Fitting a minibinder to a META domain surface

How can a small helical protein cover a surface where nonpolar patches lie between charged side chains? That is the problem posed by this site on a META domain-containing protein from Clavibacter, whose strands and loops mix alanine, valine, proline and glycine with arginine and aspartate.

Target sequence: MHDVRGNWHLVAASDSGGDLGVGDALITMRVGGGAVSGRGPCNDYRGPIGDAGEGMLRAVVPGTLPCEDGGLEARYLQDLARVSSLEVHDGHLVAAGPDDVRLEYAERSRG

Starting binder, 79 residues: SKERMDEFEKYFESSPETPSFEKSWDKFAKGLSDEDQAKFAALWLKLAFPEEDEEFADMYPEQGKQLAAKFKAEKAAAQ

The two are predicted to dock like this:
């Protein structure tokens, strides 16, 4: 039983179309009481956390900066919006959803 | 309405934890105009992220519009 609250950075991402190919992109998610915020590939994003189950992060919204990332931001946010569970496994936050959505984050050390 | 937003701010500030967006919406934003609902959503985002940089505060009106529209569309689809 691990608290999902914390500052996290993305280390692996995949869905039914395969690996998202996040490379060296610094993608983060801060999980707080009732809300998330983070850095996507181009824009910051934020929004409420819903109940566990379908679409618990569906209301997350990004900023509006133009993005030349080959579609990575759109795919990351689409997958994030489908997440139905957040759990900590072996010190990693795992966000999982339907269609093989899996986002895995490591704990971000405070700078 | 202005009175509704003032009531919500007091509710939020008196809460020991970040109030749920959905419950806050049902109490304070349901039935308001589209414009006031967007303002409510922007206010909720502002209050929920007090540590965010002032640089990003200018994005809250647009993100509030997006959040309110998204939330209403999802609630309508659930009916």
């Amino acid at each position: 039983m691990h608290d999902v609250r914390g500052n996290w950075h993305l280390v692996a991402a995949s869905d039914s179309g395969g690996d998202l190919g996040v490379g060296d992109a610094l993608i983060t998610m801060r999980v707080g009481g009732g809300a998330v915020s983070g850095r996507g590939p181009c824009n910051d994003y934020r929004g409420p956390i819903g109940d566990a189950g379908e679409g618990m992060l569906r209301a997350v919204v990004p900023g509006t900066l133009p993005c030349e990332d080959g579609g990575l931001e759109a795919r990351y946010l689409q997958d994030l919006a489908r997440v139905s569970s957040l759990e900590v496994h072996d010190g990693h936050l795992v966000a999982a959803g339907p269609d093989d959505v899996r986002l895995e984050y490591a704990e971000r050390s405070r700078g | 309405s202005k009175e509704r937003m003032d009531e919500f701010e007091k509710y939020f500030e008196s809460s020991p934890e970040t109030p749920s967006f959905e419950k806050s919406w049902d109490k304070f934003a349901k039935g308001l105009s589209d414009e006031d609902q967007a303002k409510f959503a922007a206010l909720w985002l502002k209050l929920a992220f007090p540590e965010e940089d002032e640089e990003f505060a200018d994005m809250y009106p647009e993100q509030g519009k997006q959040l309110a529209a998204k939330f209403k569309a999802e609630k309508a689809a659930a009916q």

All structures and binding outcomes here are computer predictions, not measurements.

At the start, binder F21, W44, L45 and F49 cover strand residues including target A35, R46 and P48. The binder's fourth helix runs from target S37 past D44 and R46 to the target loop spanning R58 to T64. Each variant is made from the template, meaning the best design so far, and compared with it. Residues belong to the binder unless marked as the target's.

Q: What is the expected binding outcome of F21D+Y60L?

A: Likely impaired relative to the template. F21 rests on target P48, and Y60, in the fourth helix, hydrogen-bonds to target R46. The variant cannot be placed reliably, but a charge facing proline or the loss of the hydroxyl could each be costly.

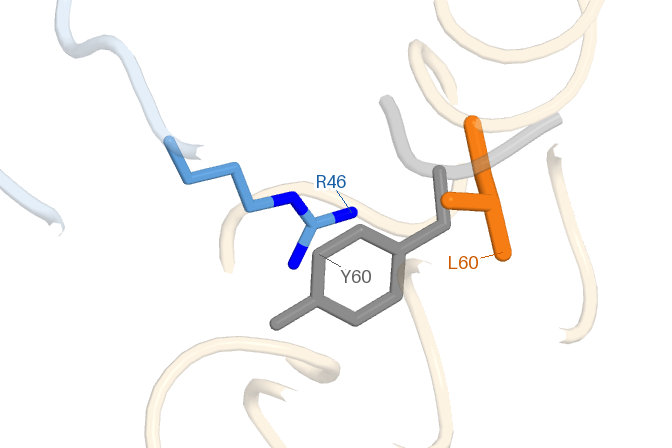
Y60L beside target R46, with the old side chain gray, the new one orange and the target blue. Throughout, dashed lines are the polar contacts of just the one model drawn; some don't hold up in repeat predictions, and the text doesn't count them.

Q: What does F49Y+E74K do to affinity?

A: It lowers predicted affinity. Loop residue F49 covers target A35, V36 and S37, while E74 forms a salt bridge with target R58. The new contacts are uncertain, though lysine might repel that arginine.

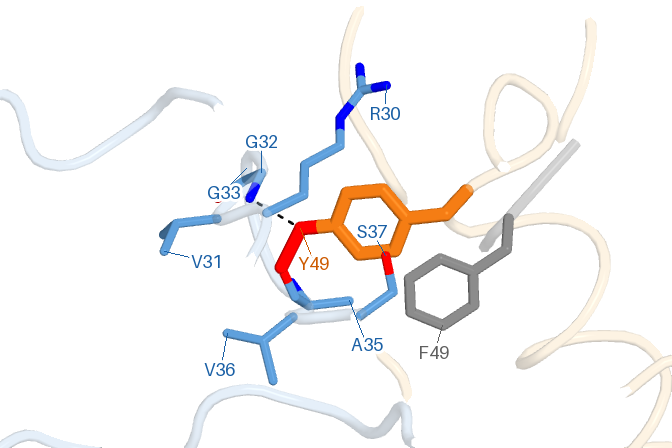
F49Y near target R30, V31, A35, V36 and S37.

Q: Does E52Q+Q66Y disrupt association with the target?

A: Yes, modelled association is weaker. On the fourth helix, E52 hydrogen-bonds to target S37 and Q66 touches target V61. Without a dependable structure, the lost charge and added bulk both remain suspects.

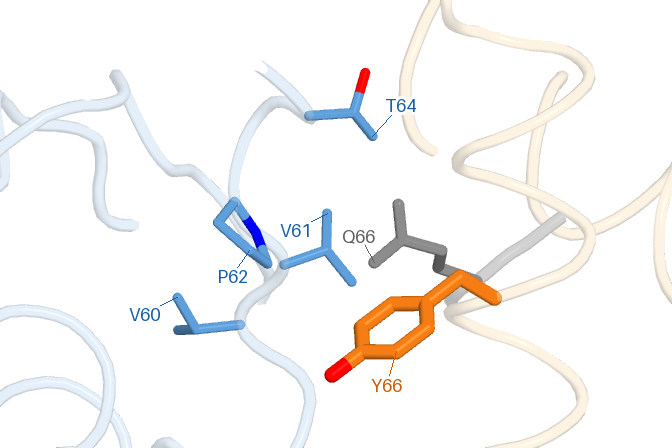
Q66Y near target V60, V61, P62 and T64.

Q: How is F21M expected to bind?

A: Likely about as well as the template, which is retained. Methionine might replace the ring's nonpolar contact between the second helix and target P48, but its placement is unresolved.

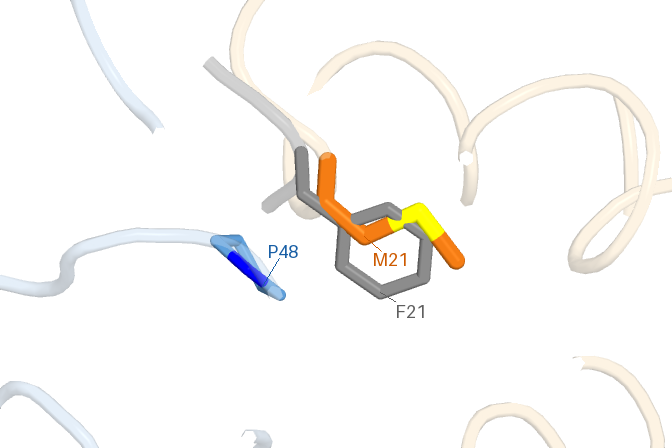
F21M beside target P48.

Q: What is the effect of D53N on affinity?

A: Predicted affinity rises, and the variant becomes the template. Neither side chain at this fourth-helix position steadily touches the target, but target R46 trades its hydrogen bond with binder Y60 for a salt bridge with binder E52. Removing the charge may help indirectly, by rearranging the arginine's partners.

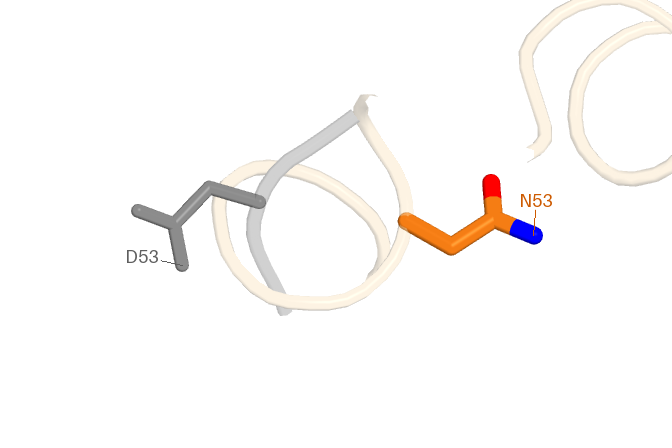
D53N, with the old binder laid onto the new pose and no target residue close enough to draw.

Q: Does E17A+E51K+M59A disrupt association?

A: Yes, it is predicted to. In the template, E17 grazes target R5, E51 forms a salt bridge with target R30, and M59 lies against target G63. No trustworthy arrangement emerges for the variant, so the charge reversal at 51 is only one plausible cause.

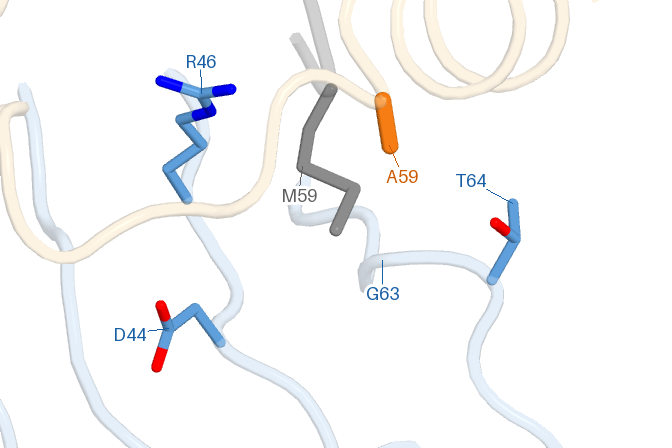
M59A near target D44, R46, G63 and T64.

Q: What binding outcome is expected for E52D+Q66R?

A: Likely weaker than the template. D52 keeps the links to target S37 and R46 and adds a salt bridge to target R30. R66 stays against target V61 and adds a hydrogen bond to the backbone of target P62. These gains do not explain the decline.

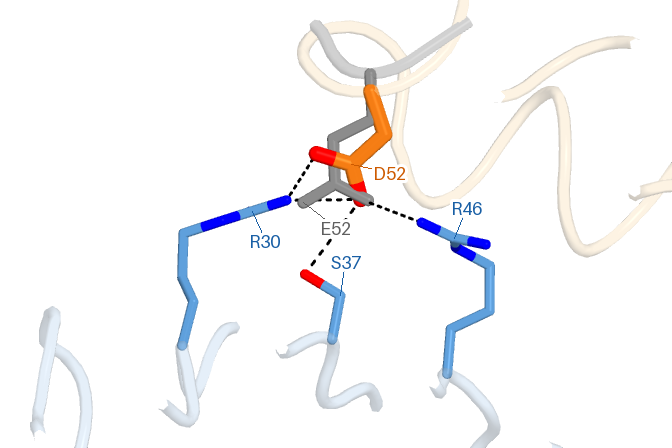
E52D with target R30, S37 and R46.

Q: What does L45W+Q66L do to affinity?

A: It lowers computed affinity sharply. L45, in the third helix, lies against target R46, and Q66 against target V61. Tryptophan may crowd the arginine, but there is no reliable bound structure to confirm this, and Q66L may contribute.

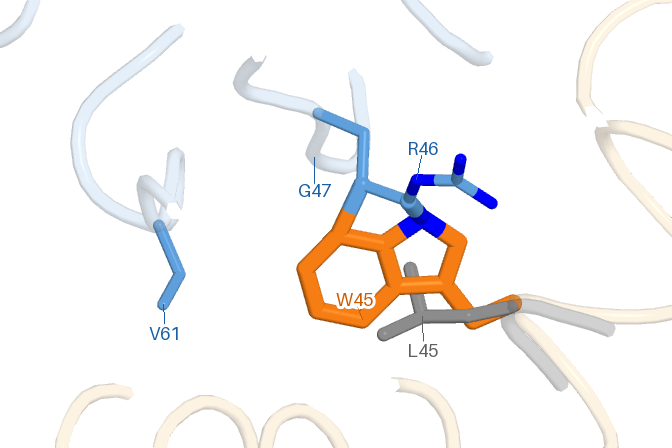
L45W near target R46, G47 and V61.

Q: Does S24T+K46Q+Q63L disrupt association?

A: No, predicted association is promoted, and all three substitutions carry forward. In the fourth helix, L63 gives up glutamine's hydrogen bonds to target D44, R46 and P62 but still nestles against target R46, V61 and P62. Leucine plausibly suits the valine, proline and arginine's hydrocarbon stem. Binder positions 24 and 46 make no steady contact before or after, yet may share the credit.

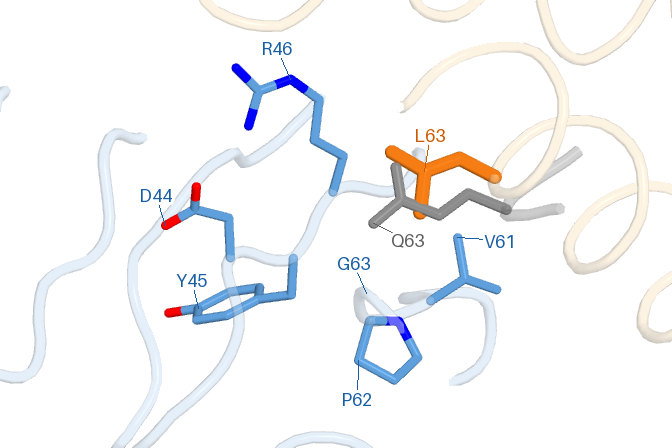
Q63L among target D44, R46, V61 and P62.

Q: How is F71M expected to compare with the template?

A: Binding is likely improved, so M71 is kept. Neither residue at this fourth-helix position steadily contacts the target. Neighbouring K70 takes over from L67 against target V61 and loses a hydrogen bond to the backbone of target V60, shifts that offer no clear explanation.

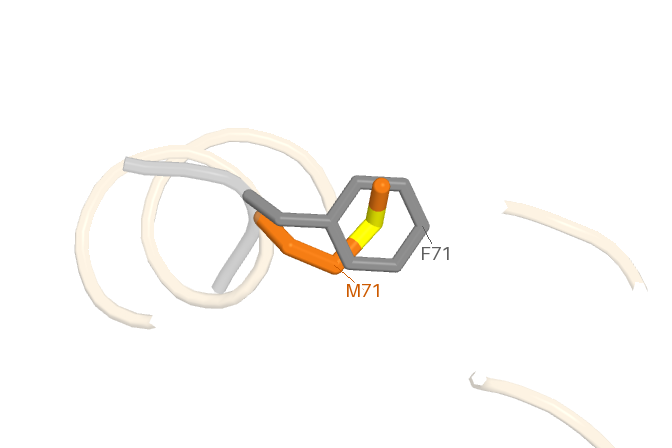
F71M, with no target residue close enough to draw.

Q: How does E62L+K70I affect affinity?

A: Modelled affinity falls. L62 preserves the contact with target T64. I70 still touches target A59 but loses lysine's contact with target V61 and its hydrogen bond to the backbone of target R58. Lysine's reach and donor group may be what is missed.

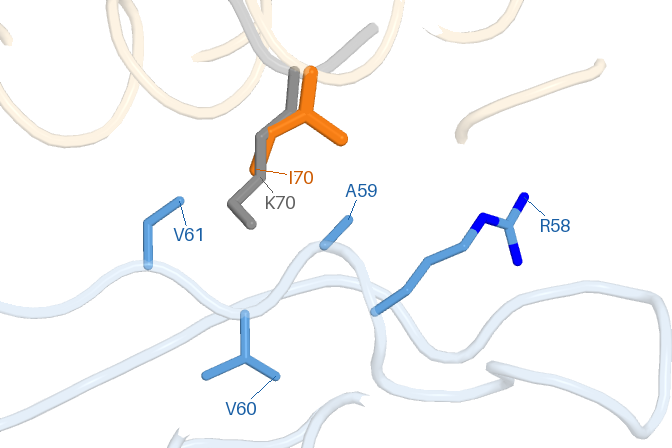
K70I beside target R58, A59, V60 and V61.

Q: Does S20D+L63E disrupt association?

A: Yes, severely, according to the prediction. Loop position 20 has no steady contact either way. E63 keeps only target V61 from leucine's patch, and F56 slips off target R46. A carboxylate is probably costly to bury here, even near an arginine, although S20D is not tested separately.

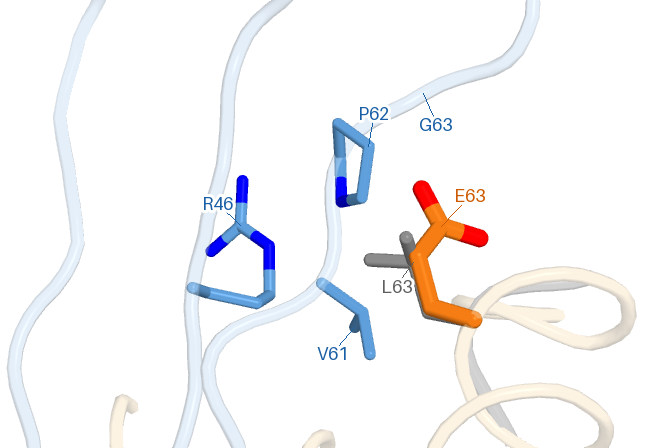
L63E near target R46, V61, P62 and G63.

Q: What is the expected outcome of E22Y+Y60D?

A: Binding is likely far poorer than the template's. In the second helix, Y22 exchanges a salt bridge with target R58 for packing against target P48, G50 and R58. D60 loses tyrosine's faint contact with target R46, and E52's bridge to that arginine also goes. The lost charge pairs may outweigh the new packing.

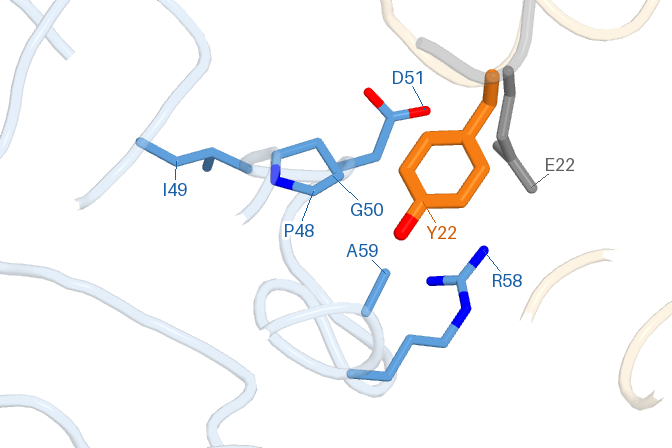
E22Y near target P48, G50 and R58.

Q: What does E3S+Y60Q do to affinity?

A: It raises predicted affinity, and both substitutions enter the template. Position 3, in the first helix, makes no steady contact. Where Y60 only brushes target R46, Q60 hydrogen-bonds to it, as now do binder N53 and the backbones of L45 and F49. This neutral cradle seems to more than repay the loss of E52's salt bridge to the arginine.

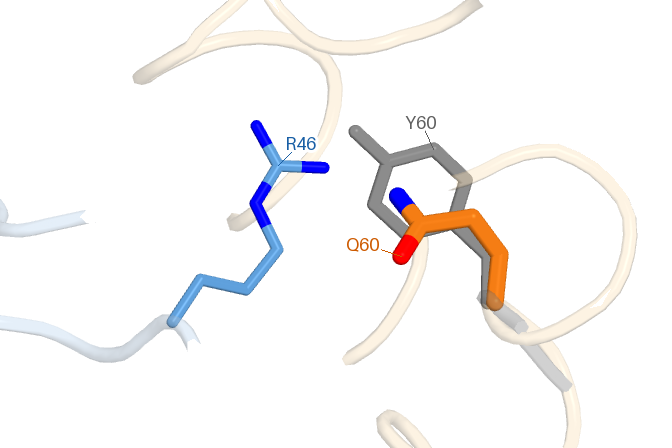
Y60Q beside target R46.

Q: Does N53D disrupt association?

A: Yes, computed association weakens. The restored aspartate loses asparagine's hydrogen bond to target R46, and the backbones of binder L45 and F49 release the arginine too. E52 regains its salt bridge, which apparently does not compensate. Substitutions in both directions thus favor the amide here.

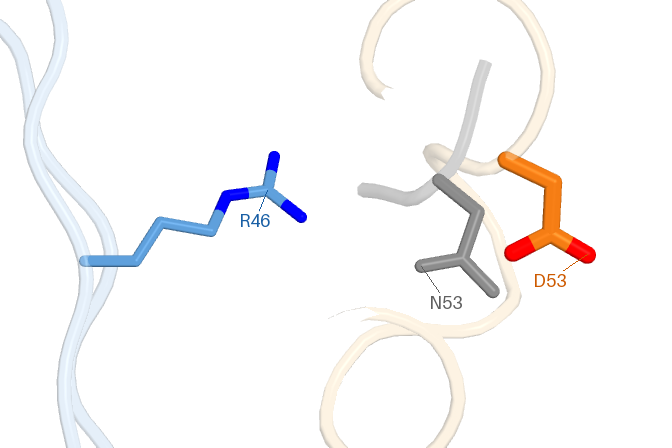
N53D beside target R46.

Q: How is T18N+F49W expected to bind?

A: Likely less well than the template. Loop residue 18 moves from touching target G34 to hydrogen-bonding with the backbone of target G33. W49 spreads onto target R30, V31 and G32 but leaves target S37, and L45's backbone bond to target R46 disappears. The larger ring may unsettle the fit, though either substitution could be responsible.

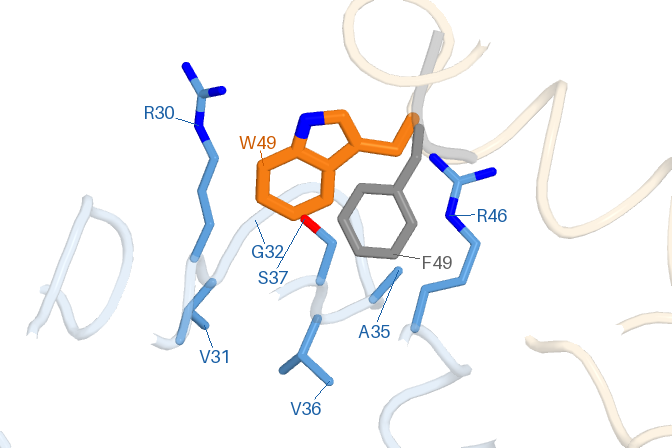
F49W among target R30, V31, G32, A35, V36, S37 and R46.

Q: What is the effect of F49N+Q66N on affinity?

A: Predicted affinity drops. N49 keeps its backbone bond to target R46 but loses the ring's coverage of target A35, V36 and S37. N66 still touches target V61 but no longer bonds to the backbone of target P62. Both side chains may be too short.

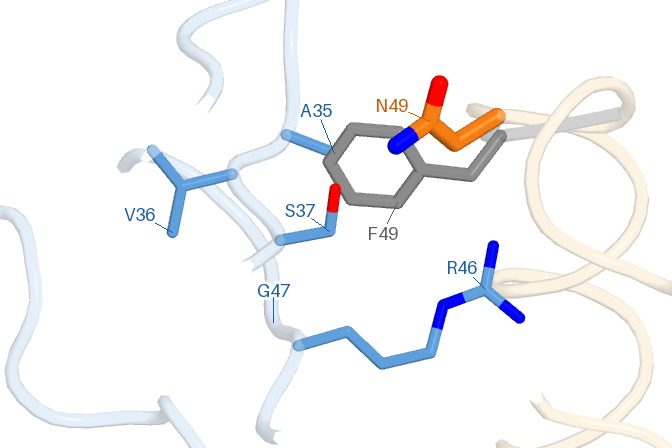
F49N near target A35, V36, S37 and R46.

Q: Does F56Q disrupt association?

A: Yes, modelled association is greatly weakened. From the fourth helix, F56 lies across target D44, Y45 and R46. Q56 touches target D44 and hydrogen-bonds to target R46, but the backbones of binder L45 and F49 lose their hold on that arginine. The ring probably both covers the strand and positions the arginine for its partners.

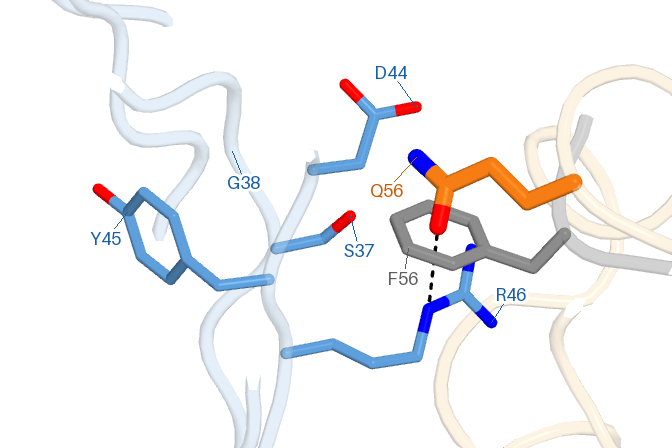
F56Q near target D44, Y45 and R46.

Q: What binding outcome is expected for K39A+E52D?

A: Likely improved over the template, and both substitutions are kept. Position 39, in the third helix, has no steady contact before or after. D52 retains the salt bridge with target R30, now also lies against it, and hydrogen-bonds to target S37. Because E52D fares worse alongside Q66R on an earlier template, the gain may depend on its surroundings or on K39A.

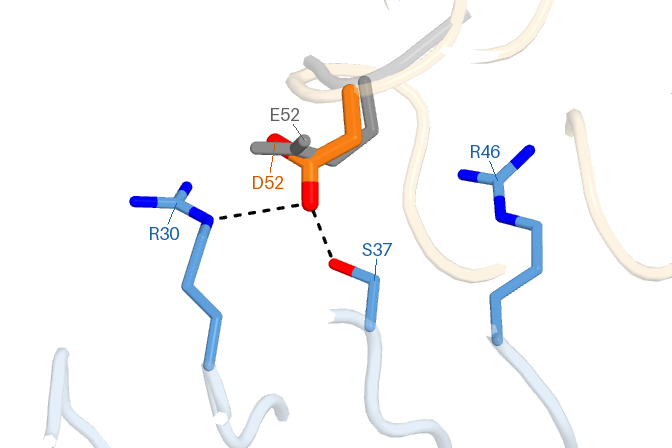
E52D with target R30, S37 and R46.

The best design carries E3S+S24T+K39A+K46Q+E52D+D53N+Y60Q+Q63L+F71M. It has a confidently modelled interface and is predicted to bind far better than the start.

Final sequence: SKSRMDEFEKYFESSPETPSFEKTWDKFAKGLSDEDQAAFAALWLQLAFPEDNEEFADMQPELGKQLAAKMKAEKAAAQ

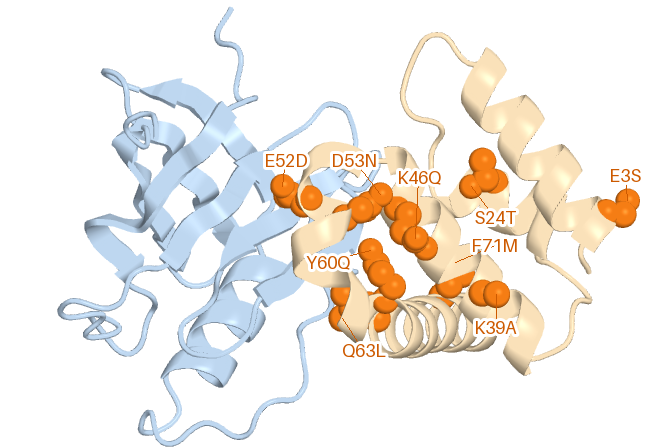
The whole final complex, with the target pale blue, the binder pale orange and side chains that differ from the start as orange spheres.

The predictions favor a binder that surrounds target R46 with nonpolar packing and neutral hydrogen-bond partners. The clearest evidence, from single substitutions, supports phenylalanine at 56 and asparagine at 53. Combined variants also point to leucine at 45 and 63 and glutamine at 60.

Around this centre, they favor phenylalanine at 49 over target A35 to S37, and nonpolar cover for target P48, where methionine at 21 does about as well as phenylalanine and W44 and L67 remain untested. At the edges, the preferred design has acids at 52 and 74 facing target R30 and R58, with long hydrogen-bond donors, Q66 and K70, reaching the target loop's backbone. Methionine at 71 helps predicted binding without steady contact.

The predictions argue against acids at 21, 53, 60 and 63, extra bulk at 45 and 49, amides in place of the rings at 49 and 56, and lysine at 51 or 74, although most of these warnings come from combined substitutions. An added hydrogen bond or salt bridge is no guarantee of better predicted binding, so weigh it against the contacts it displaces.